Substitutions in an antibody Fv against peptide-methionine (S)-S-oxide reductase

The target is peptide-methionine (S)-S-oxide reductase from Rhodobacterales: MTPPADLPALLAAVPAGTSTGRACDKRYIVTRNQFNAGRSTKLVAEELGGGDYISMNFYNLASGPRLYPCEMPAEKVIAFLRAYVADPVPTPCAD

The starting Fv, numbered sequentially along each chain, is: VH: QVQLQQSGPRLVRPSQTLSLTCAISGDSVSREFITWSWIRQSPSRGLEWLGRTRYFDEWYNDYAVSVKSRITVNPDTSRNQFTLQLNSVTPEDTALYYCARADLKEGSFGFDYWGQGTLVTVSS VL: QSALTQPASVSGSPGQSITISCTGTSSDGGSFHFLSWYQQHPDKAPKVLLYDVSKRASGVSSRFSGSKSGNTASLTISGLQAEDQADYHCSSSALRRGVVFGGGTKLTVL

Backbone model:
Amino acid sequence: MTPPADLPALLAAVPAGTSTGRACDKRYIVTRNQFNAGRSTKLVAEELGGGDYISMNFYNLASGPRLYPCEMPAEKVIAFLRAYVADPVPTPCAD
Amino acid sequence: QVQLQQSGPRLVRPSQTLSLTCAISGDSVSREFITWSWIRQSPSRGLEWLGRTRYFDEWYNDYAVSVKSRITVNPDTSRNQFTLQLNSVTPEDTALYYCARADLKEGSFGFDYWGQGTLVTVSS
Amino acid sequence: QSALTQPASVSGSPGQSITISCTGTSSDGGSFHFLSWYQQHPDKAPKVLLYDVSKRASGVSSRFSGSKSGNTASLTISGLQAEDQADYHCSSSALRRGVVFGGGTKLTVL
Repeated sequence: MTPPADLPALLAAVPAGTSTGRACDKRYIVTRNQFNAGRSTKLVAEELGGGDYISMNFYNLASGPRLYPCEMPAEKVIAFLRAYVADPVPTPCAD
Repeated sequence: QVQLQQSGPRLVRPSQTLSLTCAISGDSVSREFITWSWIRQSPSRGLEWLGRTRYFDEWYNDYAVSVKSRITVNPDTSRNQFTLQLNSVTPEDTALYYCARADLKEGSFGFDYWGQGTLVTVSS
Repeated sequence: QSALTQPASVSGSPGQSITISCTGTSSDGGSFHFLSWYQQHPDKAPKVLLYDVSKRASGVSSRFSGSKSGNTASLTISGLQAEDQADYHCSSSALRRGVVFGGGTKLTVL
């Protein structure tokens, strides 16, 4: 489907790779990976404790941006991204 | 170098509890973005993931549906180890048991370090 | 949970390429999250070969490669060598239910 105009910015706000954060008072572990020189994005989020998950692919196509949820409504993915706040970046552990 | 050293009994009687320990060196059981799992292998079932413990500001456990009612995985930060307890065992629980680590930052849930394996026989 | 289906056995001659498949169910979606491949020699623990479909683990030969099409992931071993004779396993994270392994494939090098 064609995503809302704010979706690319919402995806970019999620840290690259694996990180943690919150949405709607639930805590998630989230993996965001990009492929094809940044034109494709995969995001998978899992609620810590096992109650919920989010999975999607996003493509920047010449015909326009496309959002493909994985086995869930697009509204669920969009609502998650709009509610999601990543945890602060942790201080590196020095040896 | 990360090493996982297993210990525990090799023979357990039916209806009893199977208990195994995995001692960790070169890493910490409480390191975030690391998961610590128990996996078993038998000729009839192949490799079977049983459960894990992981630390993200709190401890979180996940268990395979097939054993969820009988399994506990416990971390022990003071000894830098984690344990498996499997209650009410039957001969179908006879298997080679492994502990394994996955680094979610590097390996995307792939198990990069494994213990040496412990063959546990459940028999009268 | 979704089963991952692998062929029970495959065989090849030294120098050939072989492919081992790992097929998940389409309805679960979980069968293809963070797919990994392992090699296991007799009496040894499994050793990770590939992460996330196609990323080689440190120290793994470029003869091992991975791909995915639809519900099927593939491990390809090129330039087959006698030491490649082993069992091969795929696994996937089924996020809500943990990790699922395929049934394993015995590779025989003739």

All structures and binding effects here are predictions, not measurements, and may be mistaken.

Relative to the starting Fv, would R to P at VL position 96 be expected to raise or lower binding? Raise it, most likely, and by a lot. Proline keeps the arginine's packing against target Y53 and adds target G51. Its compact ring may fit this surface better or stiffen CDR-L3. This mutant becomes the template, the design each mutant is built on and compared with until a better one replaces it.

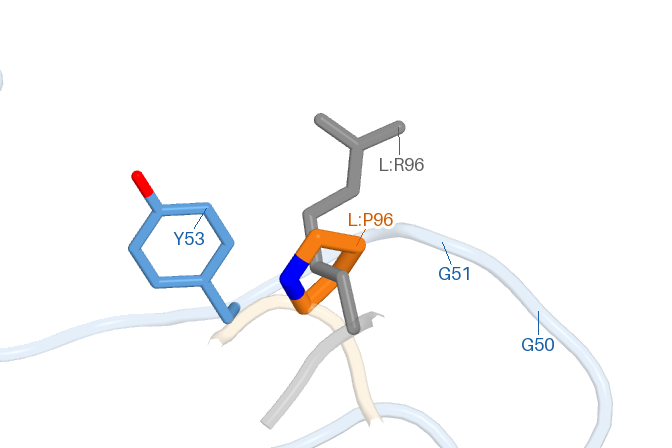
R to P at VL position 96 beside target G50, G51 and Y53, with the old side chain gray, the new one orange and target residues blue. Throughout, dashed lines are the polar contacts of just the one model drawn; the description keeps to bonds found in a majority of the models.

Is G to H at VH position 107 a help, a hindrance or neither? Neither, by prediction, so the template stands. This CDR-H3 glycine only grazes target T18, T31 and N33, and histidine finds no lasting partner, so little seems lost or gained.

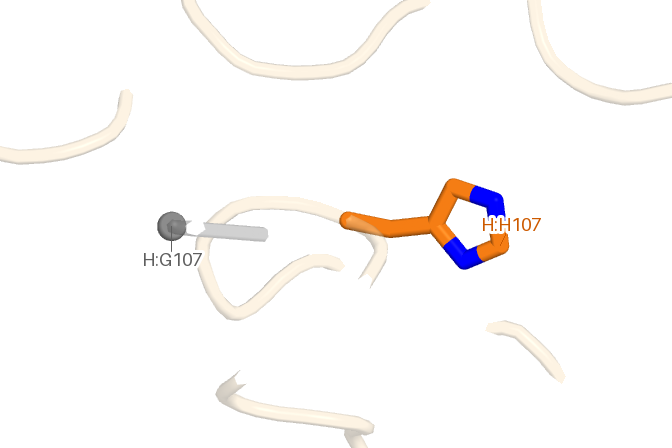
G to H at VH position 107, with the old binder overlaid on the new pose.

Is F to E at VH position 56 good or bad news for binding? The prediction is very bad news. The CDR-H2 phenylalanine rests against target T20, I29 and L48 while its backbone hydrogen-bonds to target R27. The mutant cannot be placed reliably, plausibly because a charged group suits this largely nonpolar patch poorly.

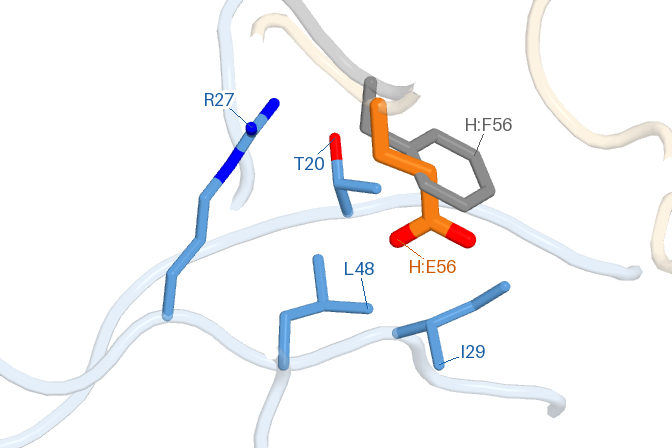
F to E at VH position 56, overlaid on the template's pose, with target T20, R27, I29 and L48.

How does F to S at VL position 34 compare with the template? It probably underperforms. The CDR-L1 ring covers target T31 and V44, which serine seems too short to reach. A hydrogen bond from VL D52 to target N33 also disappears.

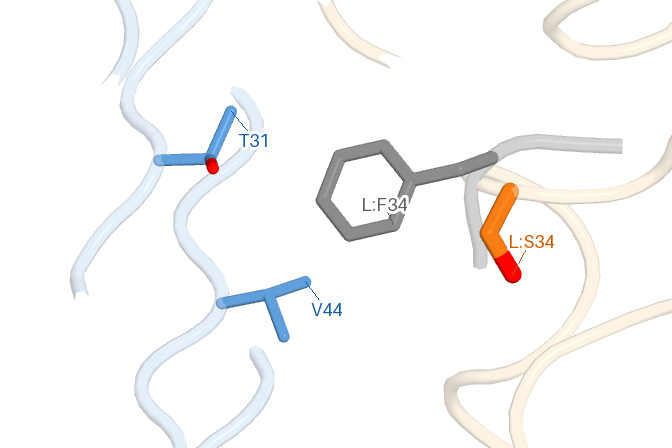
F to S at VL position 34, with target T31 and V44.

Which way does predicted affinity move with R to G at VH position 52? Sharply downward. Glycine gives up this CDR-H2 arginine's salt bridge to target E46, and VL D52 again loses its bond to target N33. The acidic target E46 appears to need a positive partner.

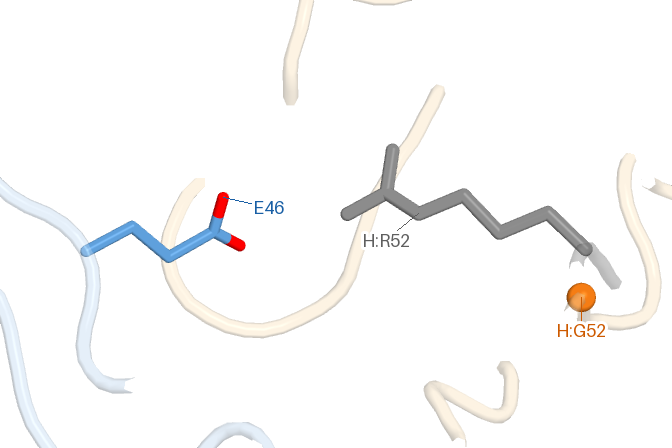
R to G at VH position 52, with target E46.

Is weaker binding expected with D to Q at VH position 57? Yes, much weaker binding is predicted. Both side chains merely brush target R27 from CDR-H2, so direct contacts do not explain the drop. The Fv shifts on the target, and losing a negative charge near that arginine may contribute.

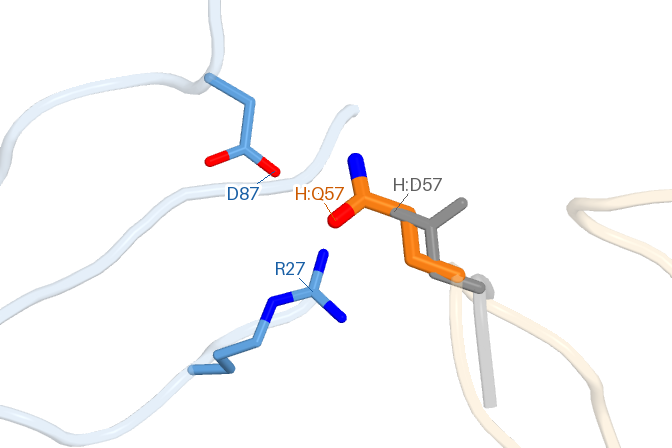
D to Q at VH position 57, with target R27 and D87.

Would L to I at VL position 95 be expected to raise or lower binding? Lower it, most likely. The CDR-L3 leucine lies against target V44 and Y53, whereas isoleucine keeps only the tyrosine, and VH Y60 leaves target G49. The two isomers are similarly hydrophobic, so shape is probably responsible.

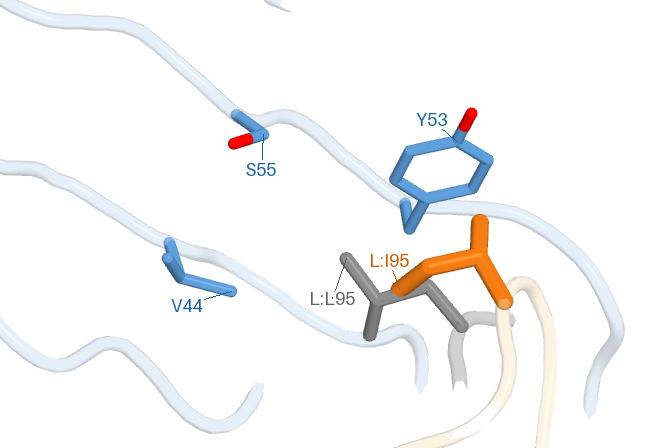
L to I at VL position 95, with target V44, Y53 and S55.

What is the verdict on combining F to E at VH position 56, D to W at VH position 57 and G to Y at VL position 29? A large predicted hindrance. In the template, VH F56 covers its nonpolar patch, VH D57 skims target R27 and VL G29 has no stable contact. The mutant yields no trustworthy bound arrangement. The glutamate, very damaging alone, could suffice to explain this, leaving the other substitutions unjudged.

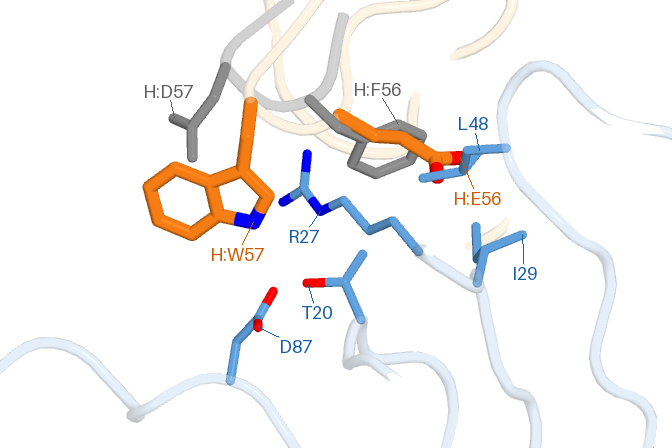
F to E at VH position 56 and D to W at VH position 57, overlaid on the template's pose, with target T20, R27, I29, L48 and D87.

Is L to S at VH position 104 good or bad news? Bad news, as modelled. The backbone hydrogen bond from this CDR-H3 position to target T18 survives, but VH F33 loses its packing against target T20. Leucine's bulk may help position the surrounding residues.

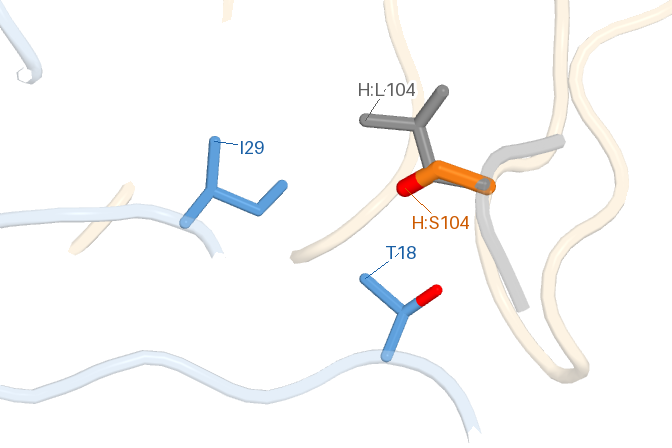
L to S at VH position 104, with target T18 and I29.

How does a mutant with F to A at VH position 33, D to R at VL position 28 and D to F at VL position 52 compare with the template? It probably falls far short. Beforehand, VH F33 spans target T18, S19 and T20, VL D28 grazes target E71, and VL D52 hydrogen-bonds to target N33. Afterward, the Fv's placement is uncertain. Removing the ring is a plausible cause, but no substitution is isolated.

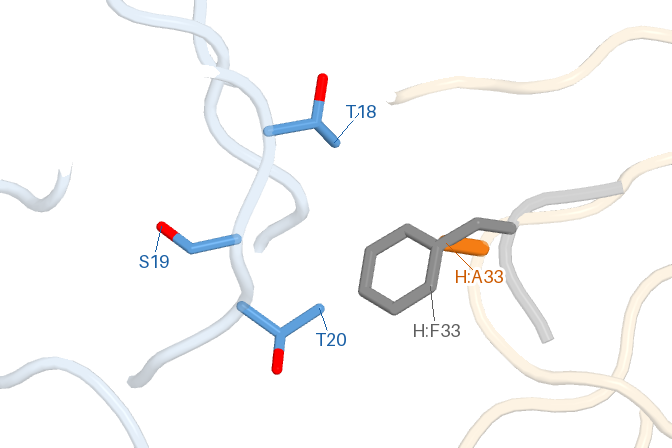
F to A at VH position 33, with target T18, S19 and T20.

Which way does predicted affinity move with F to R at VH position 109? Upward. The CDR-H3 phenylalanine hardly reaches target T31, whereas arginine hydrogen-bonds to it and forms a salt bridge with target E46. VH R52 and VH R54 lose their bridges to that glutamate, but the like-charged VH D62 no longer sits close to it, and VH K105 gains packing on target T18. The new arginine seems to satisfy the acid with less repulsion nearby. This mutant becomes the template.

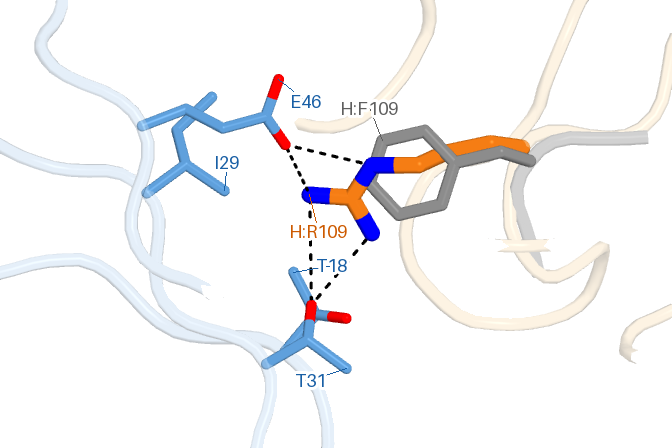
F to R at VH position 109, with target T18, I29, T31 and E46.

Would weaker binding be expected with P to R at VL position 96? Yes, the reversal is predicted to weaken it. Arginine retains target Y53 but loses target G51. Hydrogen bonds from VL H33 to target S55 and from VL R97 to the target G50 backbone also go, apparently outweighing the relief of repulsion between VL D28 and target E71.

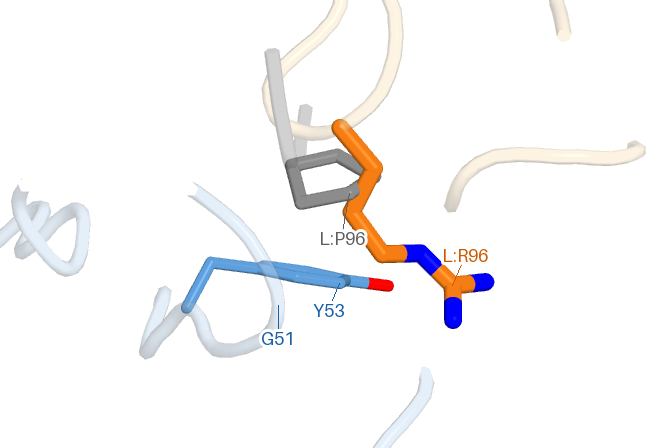
P to R at VL position 96, with target G51 and Y53.

Would F to T at VH position 56, L to Y at VH position 104 and P to S at VL position 96 together be expected to raise or lower binding? Lower it greatly, most likely. Threonine keeps only target L48, tyrosine keeps the backbone bond to target T18 but loses leucine's packing on target I29, and serine trades target G51 and Y53 for hydrogen bonds and packing with target E46. The Fv shifts, and VL L95 leaves target V44 and Y53. The new contacts apparently cannot repay the lost packing, though the blame cannot be apportioned.

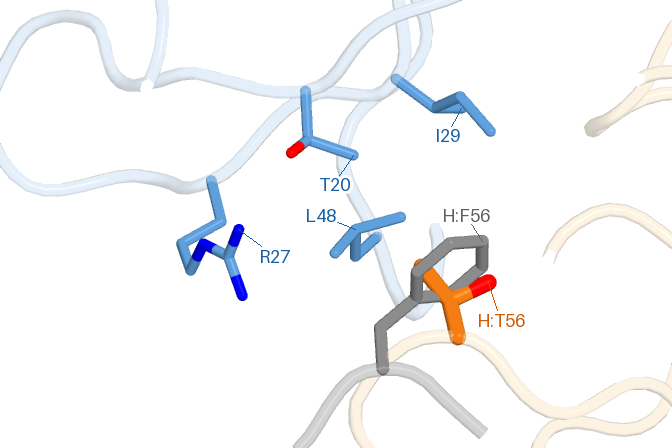
F to T at VH position 56, with target T20, R27, I29 and L48.

Are T to F at VH position 35, R to Y at VH position 54 and S to R at VL position 31 jointly a help, a hindrance or neither? A predicted help. The old residues make little or no contact. Now phenylalanine meets the nonpolar target I29, tyrosine hydrogen-bonds to the target G49 backbone, and arginine leans on target C70. VH D62 also bonds to the target G50 backbone and VL P96 reaches target D52, while some packing on target T18, V44 and G49 is lost. Any of the three may contribute, and all enter the template.

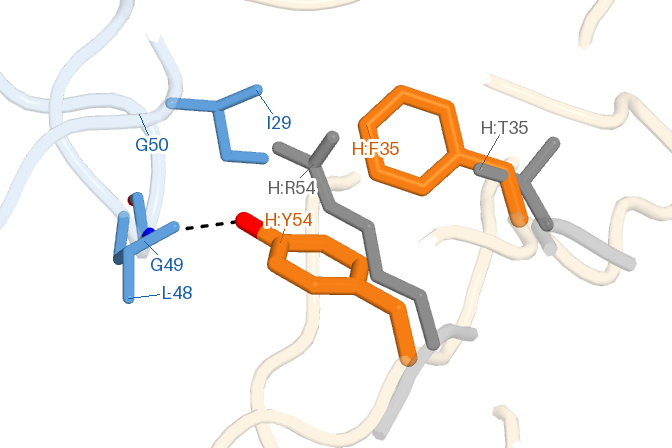
R to Y at VH position 54 and T to F at VH position 35, with target I29, L48, G49 and G50.

Is combining R to W at VH position 109, R to G at VL position 31 and P to R at VL position 96 good or bad news? Very bad news, by prediction. Tryptophan exchanges the polar bonds to target T31 and E46 for packing on target I29, and glycine abandons target C70. Arginine adds a hydrogen bond to target Y53 but loses target D52, and VL H33 loses its bond to target S55. Only the proline's replacement has been shown to hurt alone, though the missing salt bridge probably matters too.

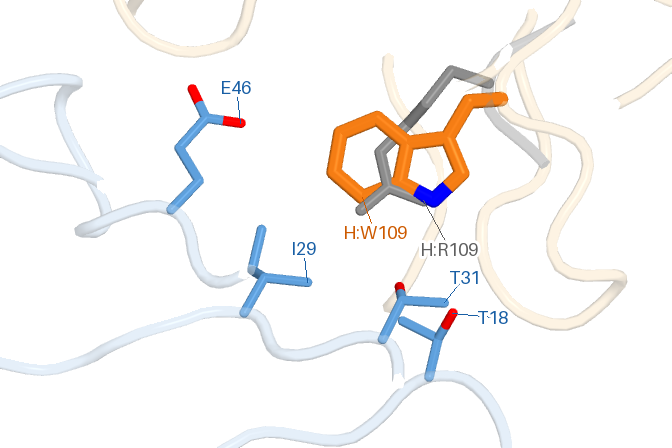
R to W at VH position 109, with target T18, I29, T31 and E46.

How does a mutant with F to L at VH position 56, S to N at VL position 54 and V to N at VL position 99 compare with the template? It probably underperforms. Leucine reaches the same target residues as phenylalanine, and neither VL position holds a contact before or after. VL P96 gains target G50, but VH D62 loses its bond there and VH D57 loses a salt bridge to target R27. The effect looks indirect, and its source is unclear.

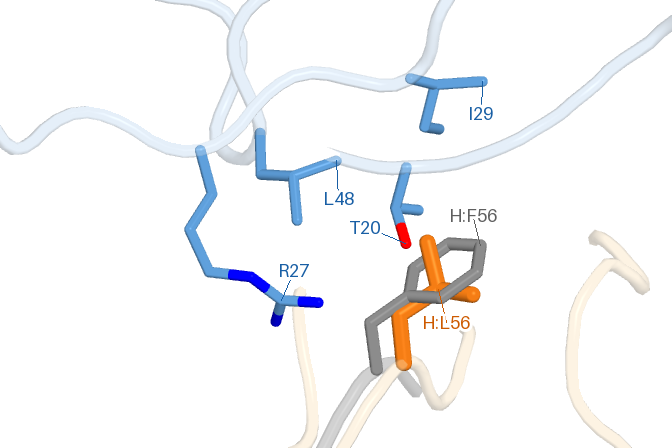
F to L at VH position 56, with target T20, R27, I29 and L48.

The best design, predicted to bind far better than the start, carries VH F35, VH Y54, VH R109, VL R31 and VL P96: VH: QVQLQQSGPRLVRPSQTLSLTCAISGDSVSREFIFWSWIRQSPSRGLEWLGRTYYFDEWYNDYAVSVKSRITVNPDTSRNQFTLQLNSVTPEDTALYYCARADLKEGSRGFDYWGQGTLVTVSS VL: QSALTQPASVSGSPGQSITISCTGTSSDGGRFHFLSWYQQHPDKAPKVLLYDVSKRASGVSSRFSGSKSGNTASLTISGLQAEDQADYHCSSSALPRGVVFGGGTKLTVL

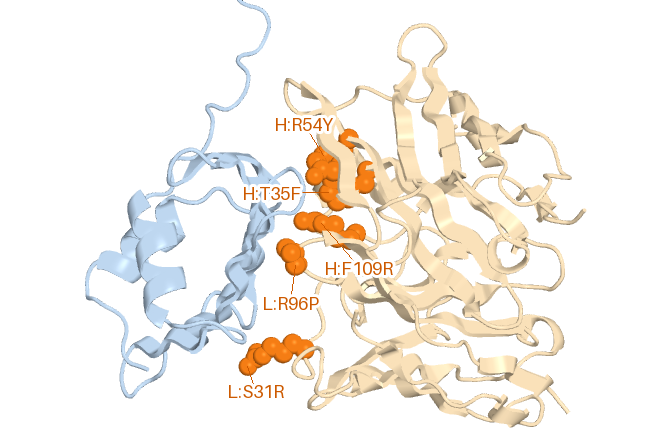
The final complex, with the target pale blue, the Fv pale orange and side chains that differ from the start as orange spheres.

The predictions favor aromatic cover on the target's strands: VH F56 over target T20, I29 and the adjacent loop's L48, VL F34 over target T31 and V44, and probably VH F33 over target T18 to T20. They favor a positive partner for target E46, best supplied here by VH R109, and an acid at VH position 57 near target R27. Shape appears to count at VL L95 and VL P96 beside target Y53, and at VH L104 beside target T18 and I29. VH F35, VH Y54 and VL R31 are favored as a group.

They disfavor charge on the nonpolar patch, small polar replacements for packing residues, and removing an arginine that pairs with target E46. Even a conservative substitution can cost contacts elsewhere in the modelled interface.